Designing a minibinder for a Streptomyces maturation protease

The target is the nickel-type superoxide dismutase maturation protease from Streptomyces.

Target sequence: MGWRVPFVVVEVYGPSMVPTLYEGDRLFVRYGAAVRPGDVVLLRHPFQQDLVVVKRAVERRRGGWWVLGDNGFNRTGDSEDFGSVPEELVLAVARLRYRPRRPDQRSLRARLSWAVSAVRPLLPDPAASSRLRAL

Starting binder sequence: ESLEEQVERRVAERLRRNPPQEVSFDDVLRFDDDDDDEDSPAAAALRAARGRLPPSVQPLPPADGSGAPRYSFRPNEEDMYEHYRWQILQELQ

Predicted starting complex, target first:
């Protein structure tokens, strides 16, 4: 019988949150946390609820959230397709991202860049999607 | 027209404009499954959410030479219907 922190680690696949998250990033997610505008969240896809996706909860809507991917070049699979999402489908808030060093990053410059940026908090950023999808 | 009739009409309009059909996507979350640790309520809740490939999801060939995985799924028609119904009820209230 042990006490556990309310965090789960998941691995990101896909480009919808580029440049915030890249494929292979590991997320430390907190279940049961209150969602705030600009949080990165995990949610059940409204049209196939056994599928869990990661998006940014940009705006509170009545009973739910408007969620968007951060990637301006991949504009599918979010509220532009399925509208606002009931809050009961929003499962967790991502708090930290860990970016493992890739095998092809062998130069000293790449190793130093990795060491500086491997772990980042995922703070609420309500304007992130608008800013990142411009242009 | 009753509230229920208005809701059903608006749901039908949305389904007509966006019928259920196979969707390709490349966003998948994977939960680490080789943890021998005893169930935490957190891990159990998120494993129930099934960040792994559900049976309804099928892999596709990579879109380019990068080898990035791609997937497709067929919308669950009942999930889609109930989602549109929920949205319309929020809008009418």

All structures and binding effects here are computed, so they are plausible estimates rather than measurements.

1. What's the binding verdict on methionine in place of both Asp26 and Pro54 of the binder? Indifferent: no real change is predicted. Met26 gives up a hydrogen bond to the target's Asn74, but keeps the backbone bond with its Gly14 and the contact with its Pro15. Met54 rests against target Asp50, as the proline does. The bond to Asn74 therefore looks dispensable, and the starting design remains the incumbent, the best design so far.

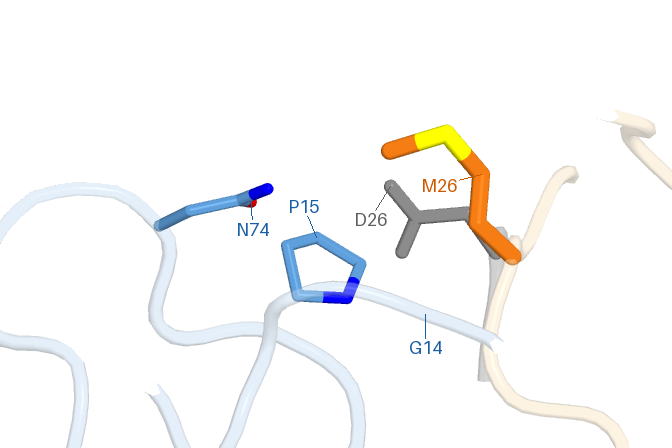
Methionine in place of binder Asp26, with the old side chain gray, the new one orange, and target Gly14, Pro15 and Asn74 blue. Dashes in these pictures mark polar contacts in a single prediction; the text counts only contacts that most of the models share.

2. Is binding better with valine in place of Asp26 and leucine in place of Asp32, or not? Better, yes, by prediction. Asp32 only grazes the target's Val9, whereas Leu32 pairs backbones with it and lies against target Val9, Glu11 and Arg26. Val26 leaves the target's Gly14, Pro15 and Asn74 for its Leu51, taking that contact over from binder Phe25. Longer strand pairing and added nonpolar contact may explain the gain, though neither replacement is tested alone. Both are carried forward.

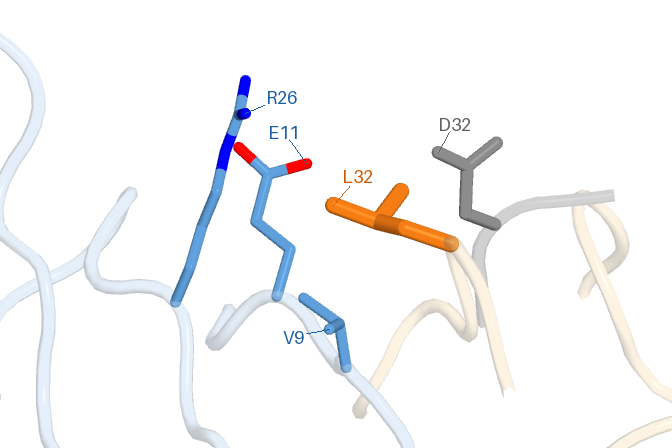
Leucine in place of binder Asp32, beside target Val9, Glu11 and Arg26.

3. What are glutamate in place of Asp27 and glycine in place of Leu46 likely to do to binding? Likely next to nothing. The longer acid preserves the hydrogen bonds to the target's Ser16 and the salt bridge with its Lys55, suggesting that either carboxylate suits this site. Gly46 loses the leucine's contact with target Tyr31 at no evident cost. The incumbent stays.

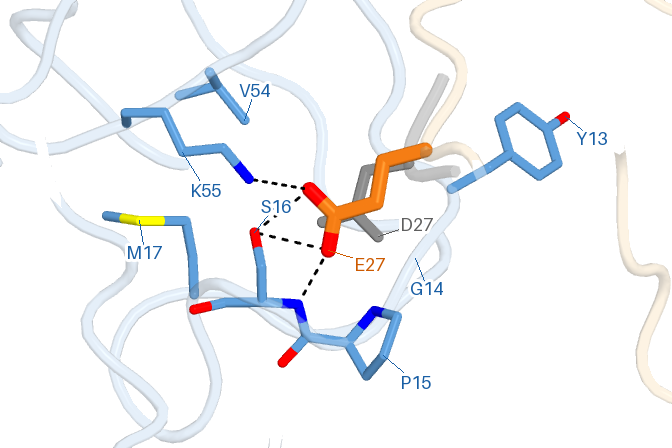
Glutamate in place of binder Asp27, among target residues including Gly14, Pro15, Ser16 and Lys55.

4. Is a variant with glutamine in place of Arg74 and methionine in place of Gln93 affinity-enhancing, affinity-reducing or affinity-neutral? Affinity-neutral, as modelled. Binder position 74 loses its backbone hydrogen bond to the target's Gln48, while position 93 goes from brushing target Arg62 to making a backbone bond with it. Binder Asp35 also meets target Phe7. These small changes may offset each other, and neither replacement is kept.

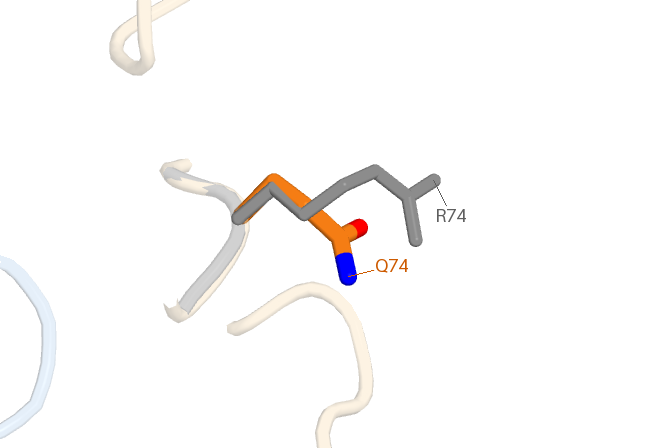
Glutamine in place of binder Arg74, with no target residue near enough to draw.

5. What's the verdict on aspartate in place of Pro54 and tyrosine in place of Gln90? Unfavorable: weaker predicted binding. Pro54 sits against the target's Asp50 and Leu51, whereas Asp54 puts a negative charge beside that of Asp50. Hydrogen bonds from binder Ser56 and Arg74 to this target loop also disappear. Tyr90 keeps a backbone bond to target Arg62 and adds packing there and at neighboring Gly63, so charge repulsion seems the likelier cause. The incumbent stands.

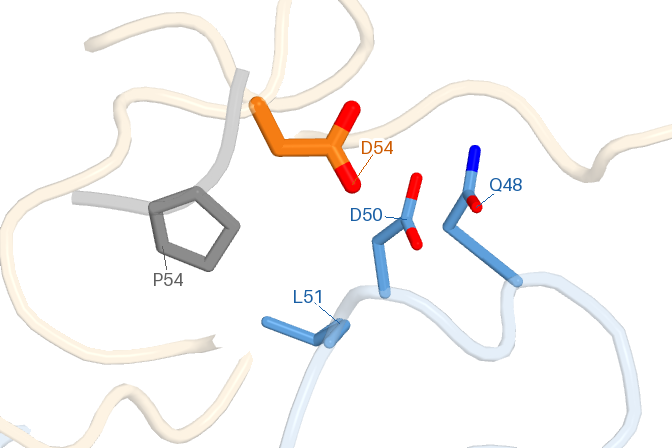
Aspartate in place of binder Pro54, near target Gln48, Asp50 and Leu51.

6. Does binding improve with tryptophan in place of Glu38 and serine in place of Asp79, or not? No, it is predicted to stay about the same. Binder loop position 38 trades the target's Tyr31 for its Pro6. In the binder's last helix, Ser79 still touches target Phe47 but lacks the aspartate's contacts with Gln48 and Gln49, including a hydrogen bond to the Gln49 backbone. Those contacts seem to be secondary. The incumbent is unchanged.

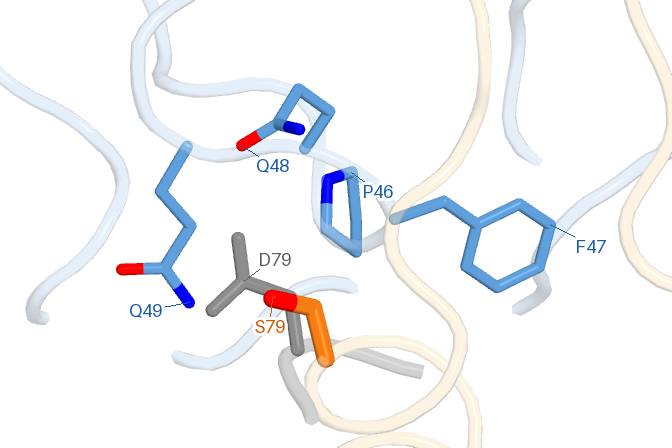
Serine in place of binder Asp79, beside target Pro46, Phe47, Gln48 and Gln49.

7. What are aspartate in place of Ser24 and valine in place of Asp27 likely to do to binding? Likely enhance it, the prediction says. Ser24 has no steady partner, but Asp24 takes over the hydrogen bonds that Asp27 makes to the side chain and backbone of target Ser16. Val27, without the old salt bridge to target Lys55, pairs backbones with the target's Glu11 and leans on its Tyr13. The pose shifts: binder Phe25 succeeds Val28 as the backbone partner of target Tyr13, and binder Val23 reaches target Leu51. In effect the binder strand slides by three residues, plausibly because the relocated acid sets its alignment. Both replacements enter the new incumbent.

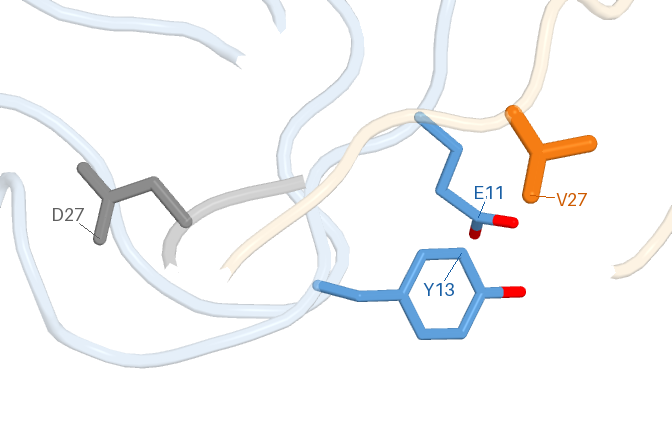
Valine in place of binder Asp27, by target Glu11 and Tyr13, with the old binder laid onto the new pose.

8. Does tyrosine in place of Val27, with serine in place of Tyr71, count as affinity-enhancing, affinity-reducing or affinity-neutral? Strongly affinity-reducing, by prediction. Tyr27 keeps the backbone bond with the target's Glu11 but loses the valine's contact with its Tyr13. Binder Tyr71 lies against target Tyr13, Gly14 and Glu23 and hydrogen-bonds to the last, while the small serine holds none of them. The pose shifts, and binder Phe31, Ala42 and Ala43 lose contacts too. Uncovering target Tyr13 may be the problem, with either replacement responsible. Both are dropped.

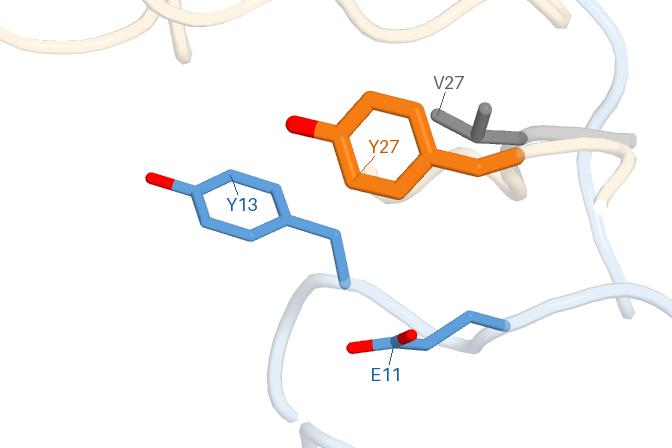
Tyrosine in place of binder Val27, next to target Glu11 and Tyr13.

9. What's the binding verdict on phenylalanine in place of Pro54 and alanine in place of Pro69? Very unfavorable: much weaker computed binding. Phe54 still meets the target's Leu51, and binder position 69 moves from target Glu23 to Tyr13. The pose shifts, however, parting binder Val23 from target Leu51 and costing binder Asp24 its bond to the backbone of target Ser16. The local contacts hardly explain so large a loss; perhaps one or both rigid prolines help shape the binder's loop. The incumbent stays.

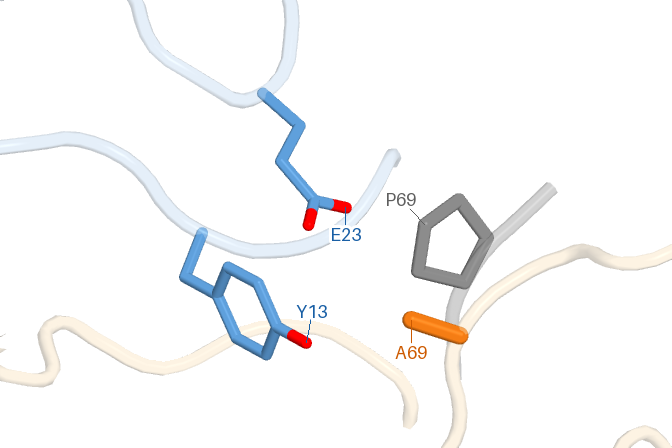
Alanine in place of binder Pro69, with target Tyr13 and Glu23.

10. Is binding better after putting phenylalanine in place of Arg30 and valine in place of Ser40, or not? Not better; essentially unchanged in the model. Phe30 makes the same backbone bond and contact with target Val9 as the arginine, which suggests that the backbone matters more than the side chain at this strand position. Val40 firms up a faint contact with target Tyr31, without apparent benefit. Neither is kept.

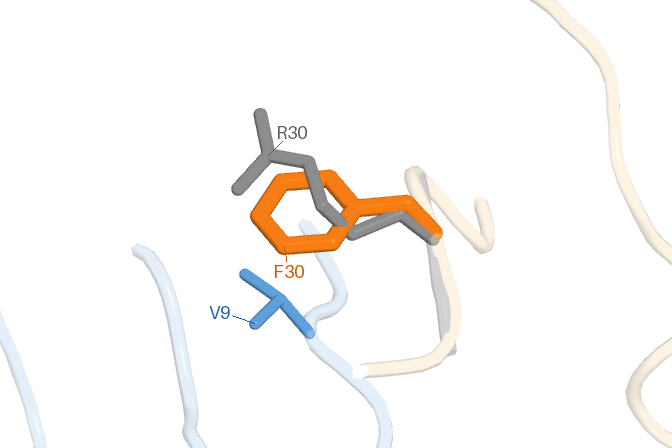
Phenylalanine in place of binder Arg30, alongside target Val9.

11. What are phenylalanine in place of Glu38 and asparagine in place of Phe73 likely to do to binding? They are expected to diminish it. Phe38 reaches the target's Arg4 and Tyr31, where the glutamate has no steady contact. Asn73 hydrogen-bonds to target Gln48 but abandons the ring's contacts with target His45 and Phe47, and nearby binder Tyr71 lets go of target Gly14 and Glu23. The lost aromatic packing probably outweighs the additions, so the incumbent stands.

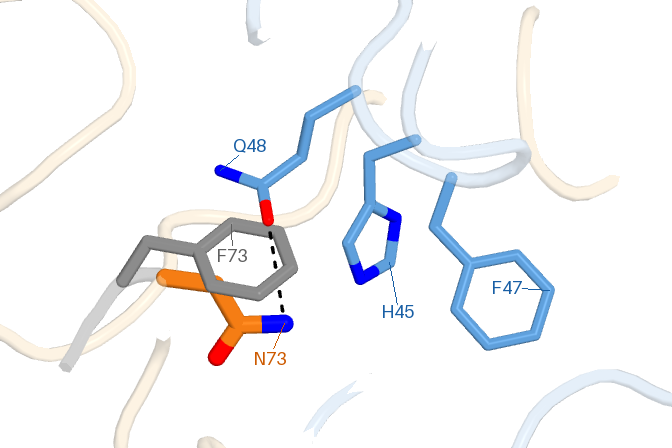
Asparagine in place of binder Phe73, near target His45, Phe47 and Gln48.

12. Is isoleucine in place of Asp24, together with tryptophan in place of Asp33, affinity-enhancing, affinity-reducing or affinity-neutral? Affinity-reducing, as computed. The isoleucine side chain cannot hydrogen-bond to the target's Ser16 and merely skims its Thr76. The pose shifts, and binder Phe25 unpairs from target Tyr13. Trp33 turns the aspartate's glancing contacts into packing against target Phe7 and Val9 and a backbone bond with Val9, apparently too little to compensate. The variant is set aside.

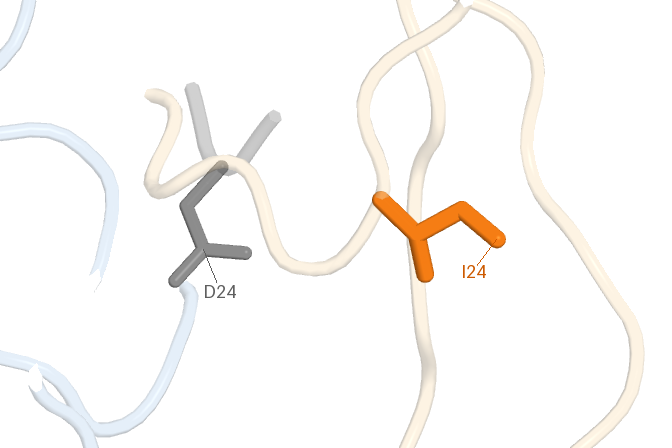
Isoleucine in place of binder Asp24, with the old binder laid onto the new pose and no target residue close enough to draw.

13. What's the verdict on methionine in place of Ala42 and valine in place of Pro75? Indifferent: predicted binding hardly moves. Met42 touches the target's Leu91 just as alanine does, so its extra length finds no new partner. Val75 sits more loosely against target Phe47 than the proline, and binder Phe73 slips off that ring while binder Pro20 arrives on it. The gains and losses may cancel. The incumbent remains.

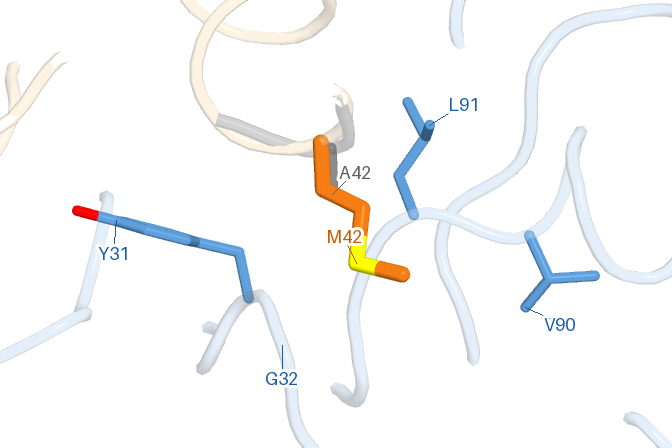
Methionine in place of binder Ala42, with target Tyr31, Gly32, Val90 and Leu91.

14. Is binding better with histidine in place of Val23 and lysine in place of Leu32, or not? It is not; it is predicted to be worse. His23 leaves the target's Leu51 for its Gly77 and a hydrogen bond to its Asp81. Lys32 loses the leucine's hold on target Phe7, Val9 and Phe28, including the backbone bond with Phe7, and binder Phe25 unpairs from target Tyr13. Both ends of the binder strand face greasy surfaces that probably suit polar side chains poorly, though the two effects cannot be separated. Neither replacement is kept.

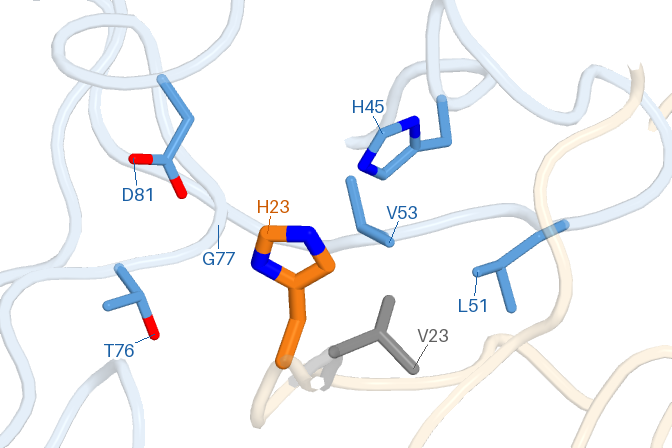
Histidine in place of binder Val23, among target residues including Leu51, Gly77 and Asp81.

15. What are arginine in place of Glu22 and asparagine in place of Asp24 likely to do to binding? Likely diminish it, according to the model. Arg22 loses the glutamate's contact with target Thr76. Asn24, similar to aspartate in shape but uncharged, leaves the target's Gly14 and Ser16, and the shifted pose separates binder Phe25 from target Tyr13. Together with the isoleucine variant, this points to a need for an acid at position 24, although each has a companion replacement. The incumbent stays.

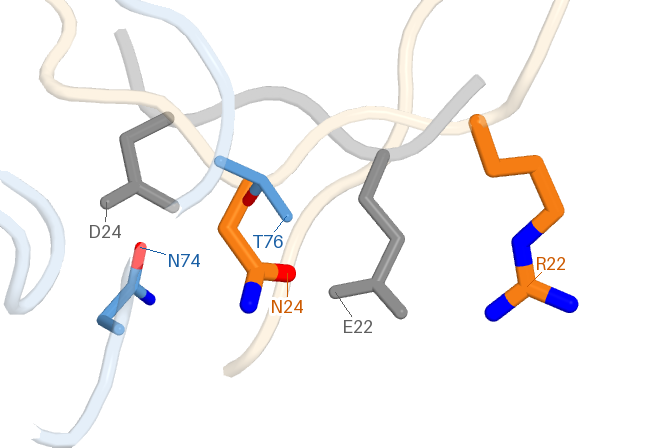
Asparagine in place of binder Asp24 and arginine in place of Glu22, near target Asn74 and Thr76, with the old binder laid onto the new pose.

16. Is a variant with isoleucine in place of Val26 and aspartate in place of Ser56 affinity-enhancing, affinity-reducing or affinity-neutral? Affinity-neutral, by prediction. In the incumbent, Val26 nestles among the target's Val10, Glu11, Val12, Leu42, Val52 and Val54 and pairs backbones with Val52. Isoleucine retains all but the Val12 contact, so this largely hydrophobic patch seems to accept either branched side chain. Asp56 gives up only a faint touch on target Gln48. The incumbent is unchanged.

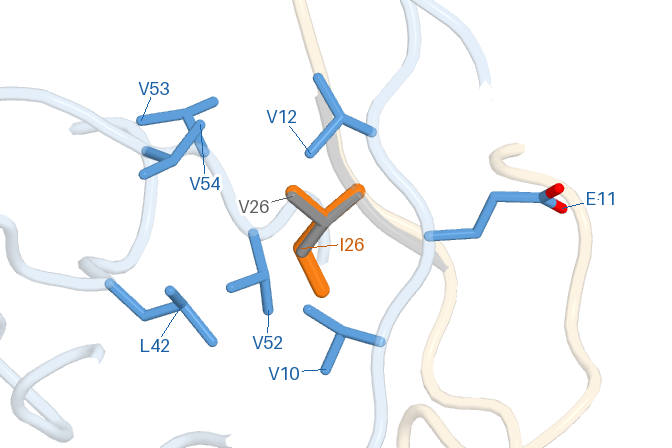
Isoleucine in place of binder Val26, among target residues including Val10, Val12, Leu42, Val52 and Val54.

17. What's the binding verdict on leucine in place of Ala45 and lysine in place of His83? Unfavorable: weaker binding is expected. Leu45 keeps the alanine's partners, target Arg44 and Leu91. Lys83 still touches the target's Phe47 and bonds to the backbone of its Phe82 and Ser84, but loses the histidine's contacts with its Pro46 and Pro86. Binder Trp86 also comes off target Val85. A flat ring probably fills this niche better than a flexible chain. Both replacements are dropped.

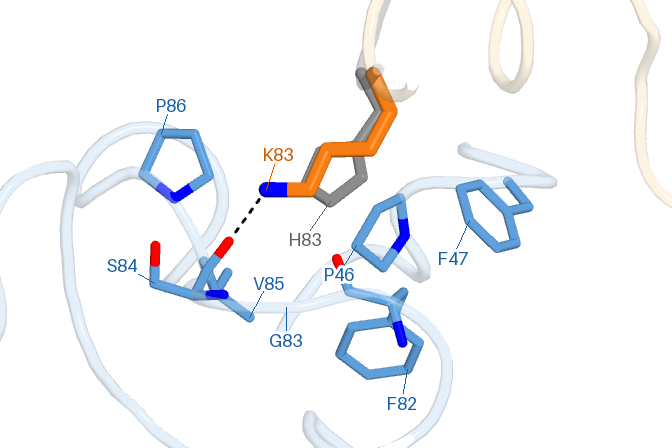
Lysine in place of binder His83, among target residues including Pro46, Phe47, Phe82, Ser84 and Pro86.

18. Does binding improve with glutamate in place of Gln21 and leucine in place of Phe31, or not? No, the prediction is much the same. Gln21 only grazes the target's Phe47, so little is lost when Glu21 finds no partner. Leu31 gives up target Tyr31 but stays against target Val8, suggesting that a smaller hydrophobic side chain suffices here. The incumbent stands.

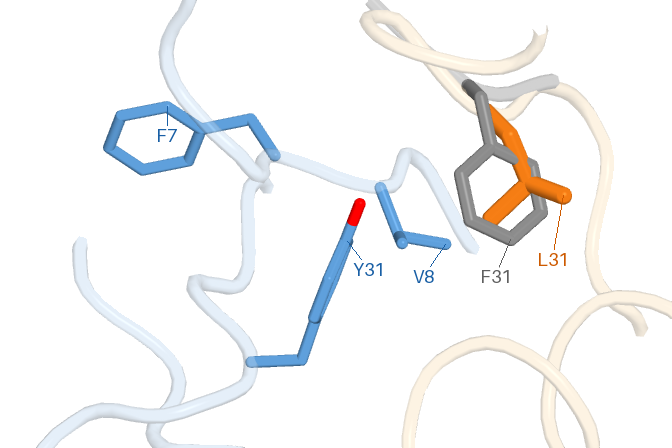
Leucine in place of binder Phe31, beside target Phe7, Val8 and Tyr31.

19. What are glycine in place of Val26 and asparagine in place of Phe31 likely to do to binding? They are predicted to diminish it. Glycine has no side chain for the patch around target Val10, Leu42 and Val52, and retains only glancing contacts elsewhere. The pose shifts, binder Leu29 moves onto that patch, and binder Asp24 loses its bond to the backbone of target Ser16. Asn31 keeps target Val8 and loses Tyr31, much like the tolerated leucine, so the glycine is the likelier cause. Neither is kept.

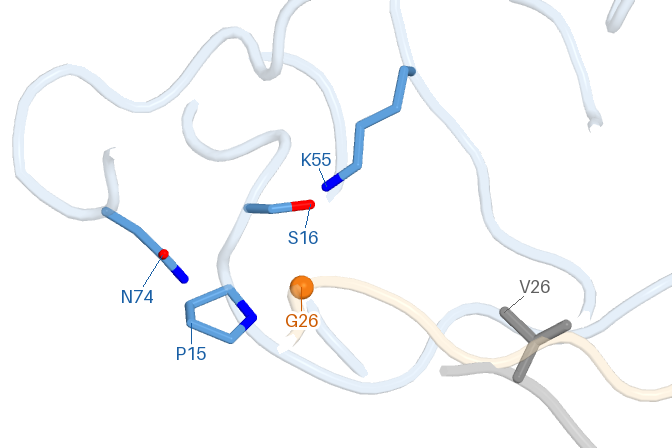
Glycine in place of binder Val26, near target Pro15, Ser16, Lys55 and Asn74, with the old binder laid onto the new pose.

The best design overall is variant 7, with aspartate in place of Ser24, valine in place of both Asp26 and Asp27, and leucine in place of Asp32. It is predicted to bind better than the start, and its interface is modelled with confidence.

Final binder sequence: ESLEEQVERRVAERLRRNPPQEVDFVVVLRFLDDDDDEDSPAAAALRAARGRLPPSVQPLPPADGSGAPRYSFRPNEEDMYEHYRWQILQELQ

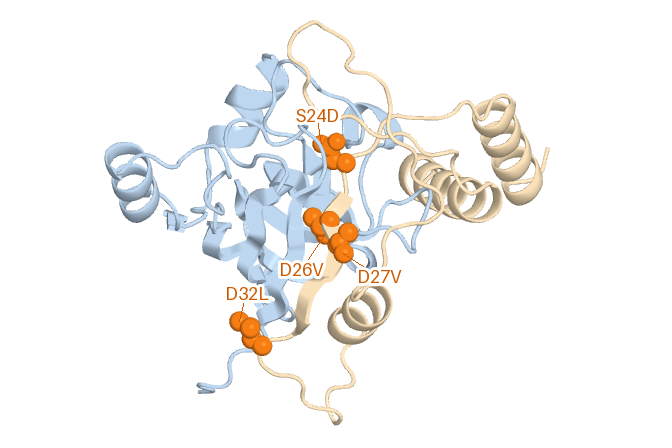
The whole final complex, with the target pale blue, the binder pale orange, and side chains that differ from the start as orange spheres.

The predictions favor a binder strand that pairs with the target's backbone from Phe7 to Tyr13. Along it, they favor an acid at binder position 24 for target Ser16, valine or isoleucine at 26 for the hydrophobic patch, and valine at 27 against target Tyr13. Nonpolar residues at binder positions 23 and 32 appear to secure the ends.

Beyond the strand, the predictions favor rings: binder Tyr71 by target Tyr13 and Glu23, binder Phe73 and His83 around target Phe47, and the binder's loop prolines at 54 and 69 left as they are, although methionine is tolerated at 54 in the starting pose. Binder positions 30, 40 and 42 look permissive. The changes to avoid are an acid beside target Asp50, an uncharged residue at binder position 24, glycine at 26, and small or polar substitutes for the rings at 71, 73 and 83. Because the replacements all come in pairs, each of these preferences remains an inference.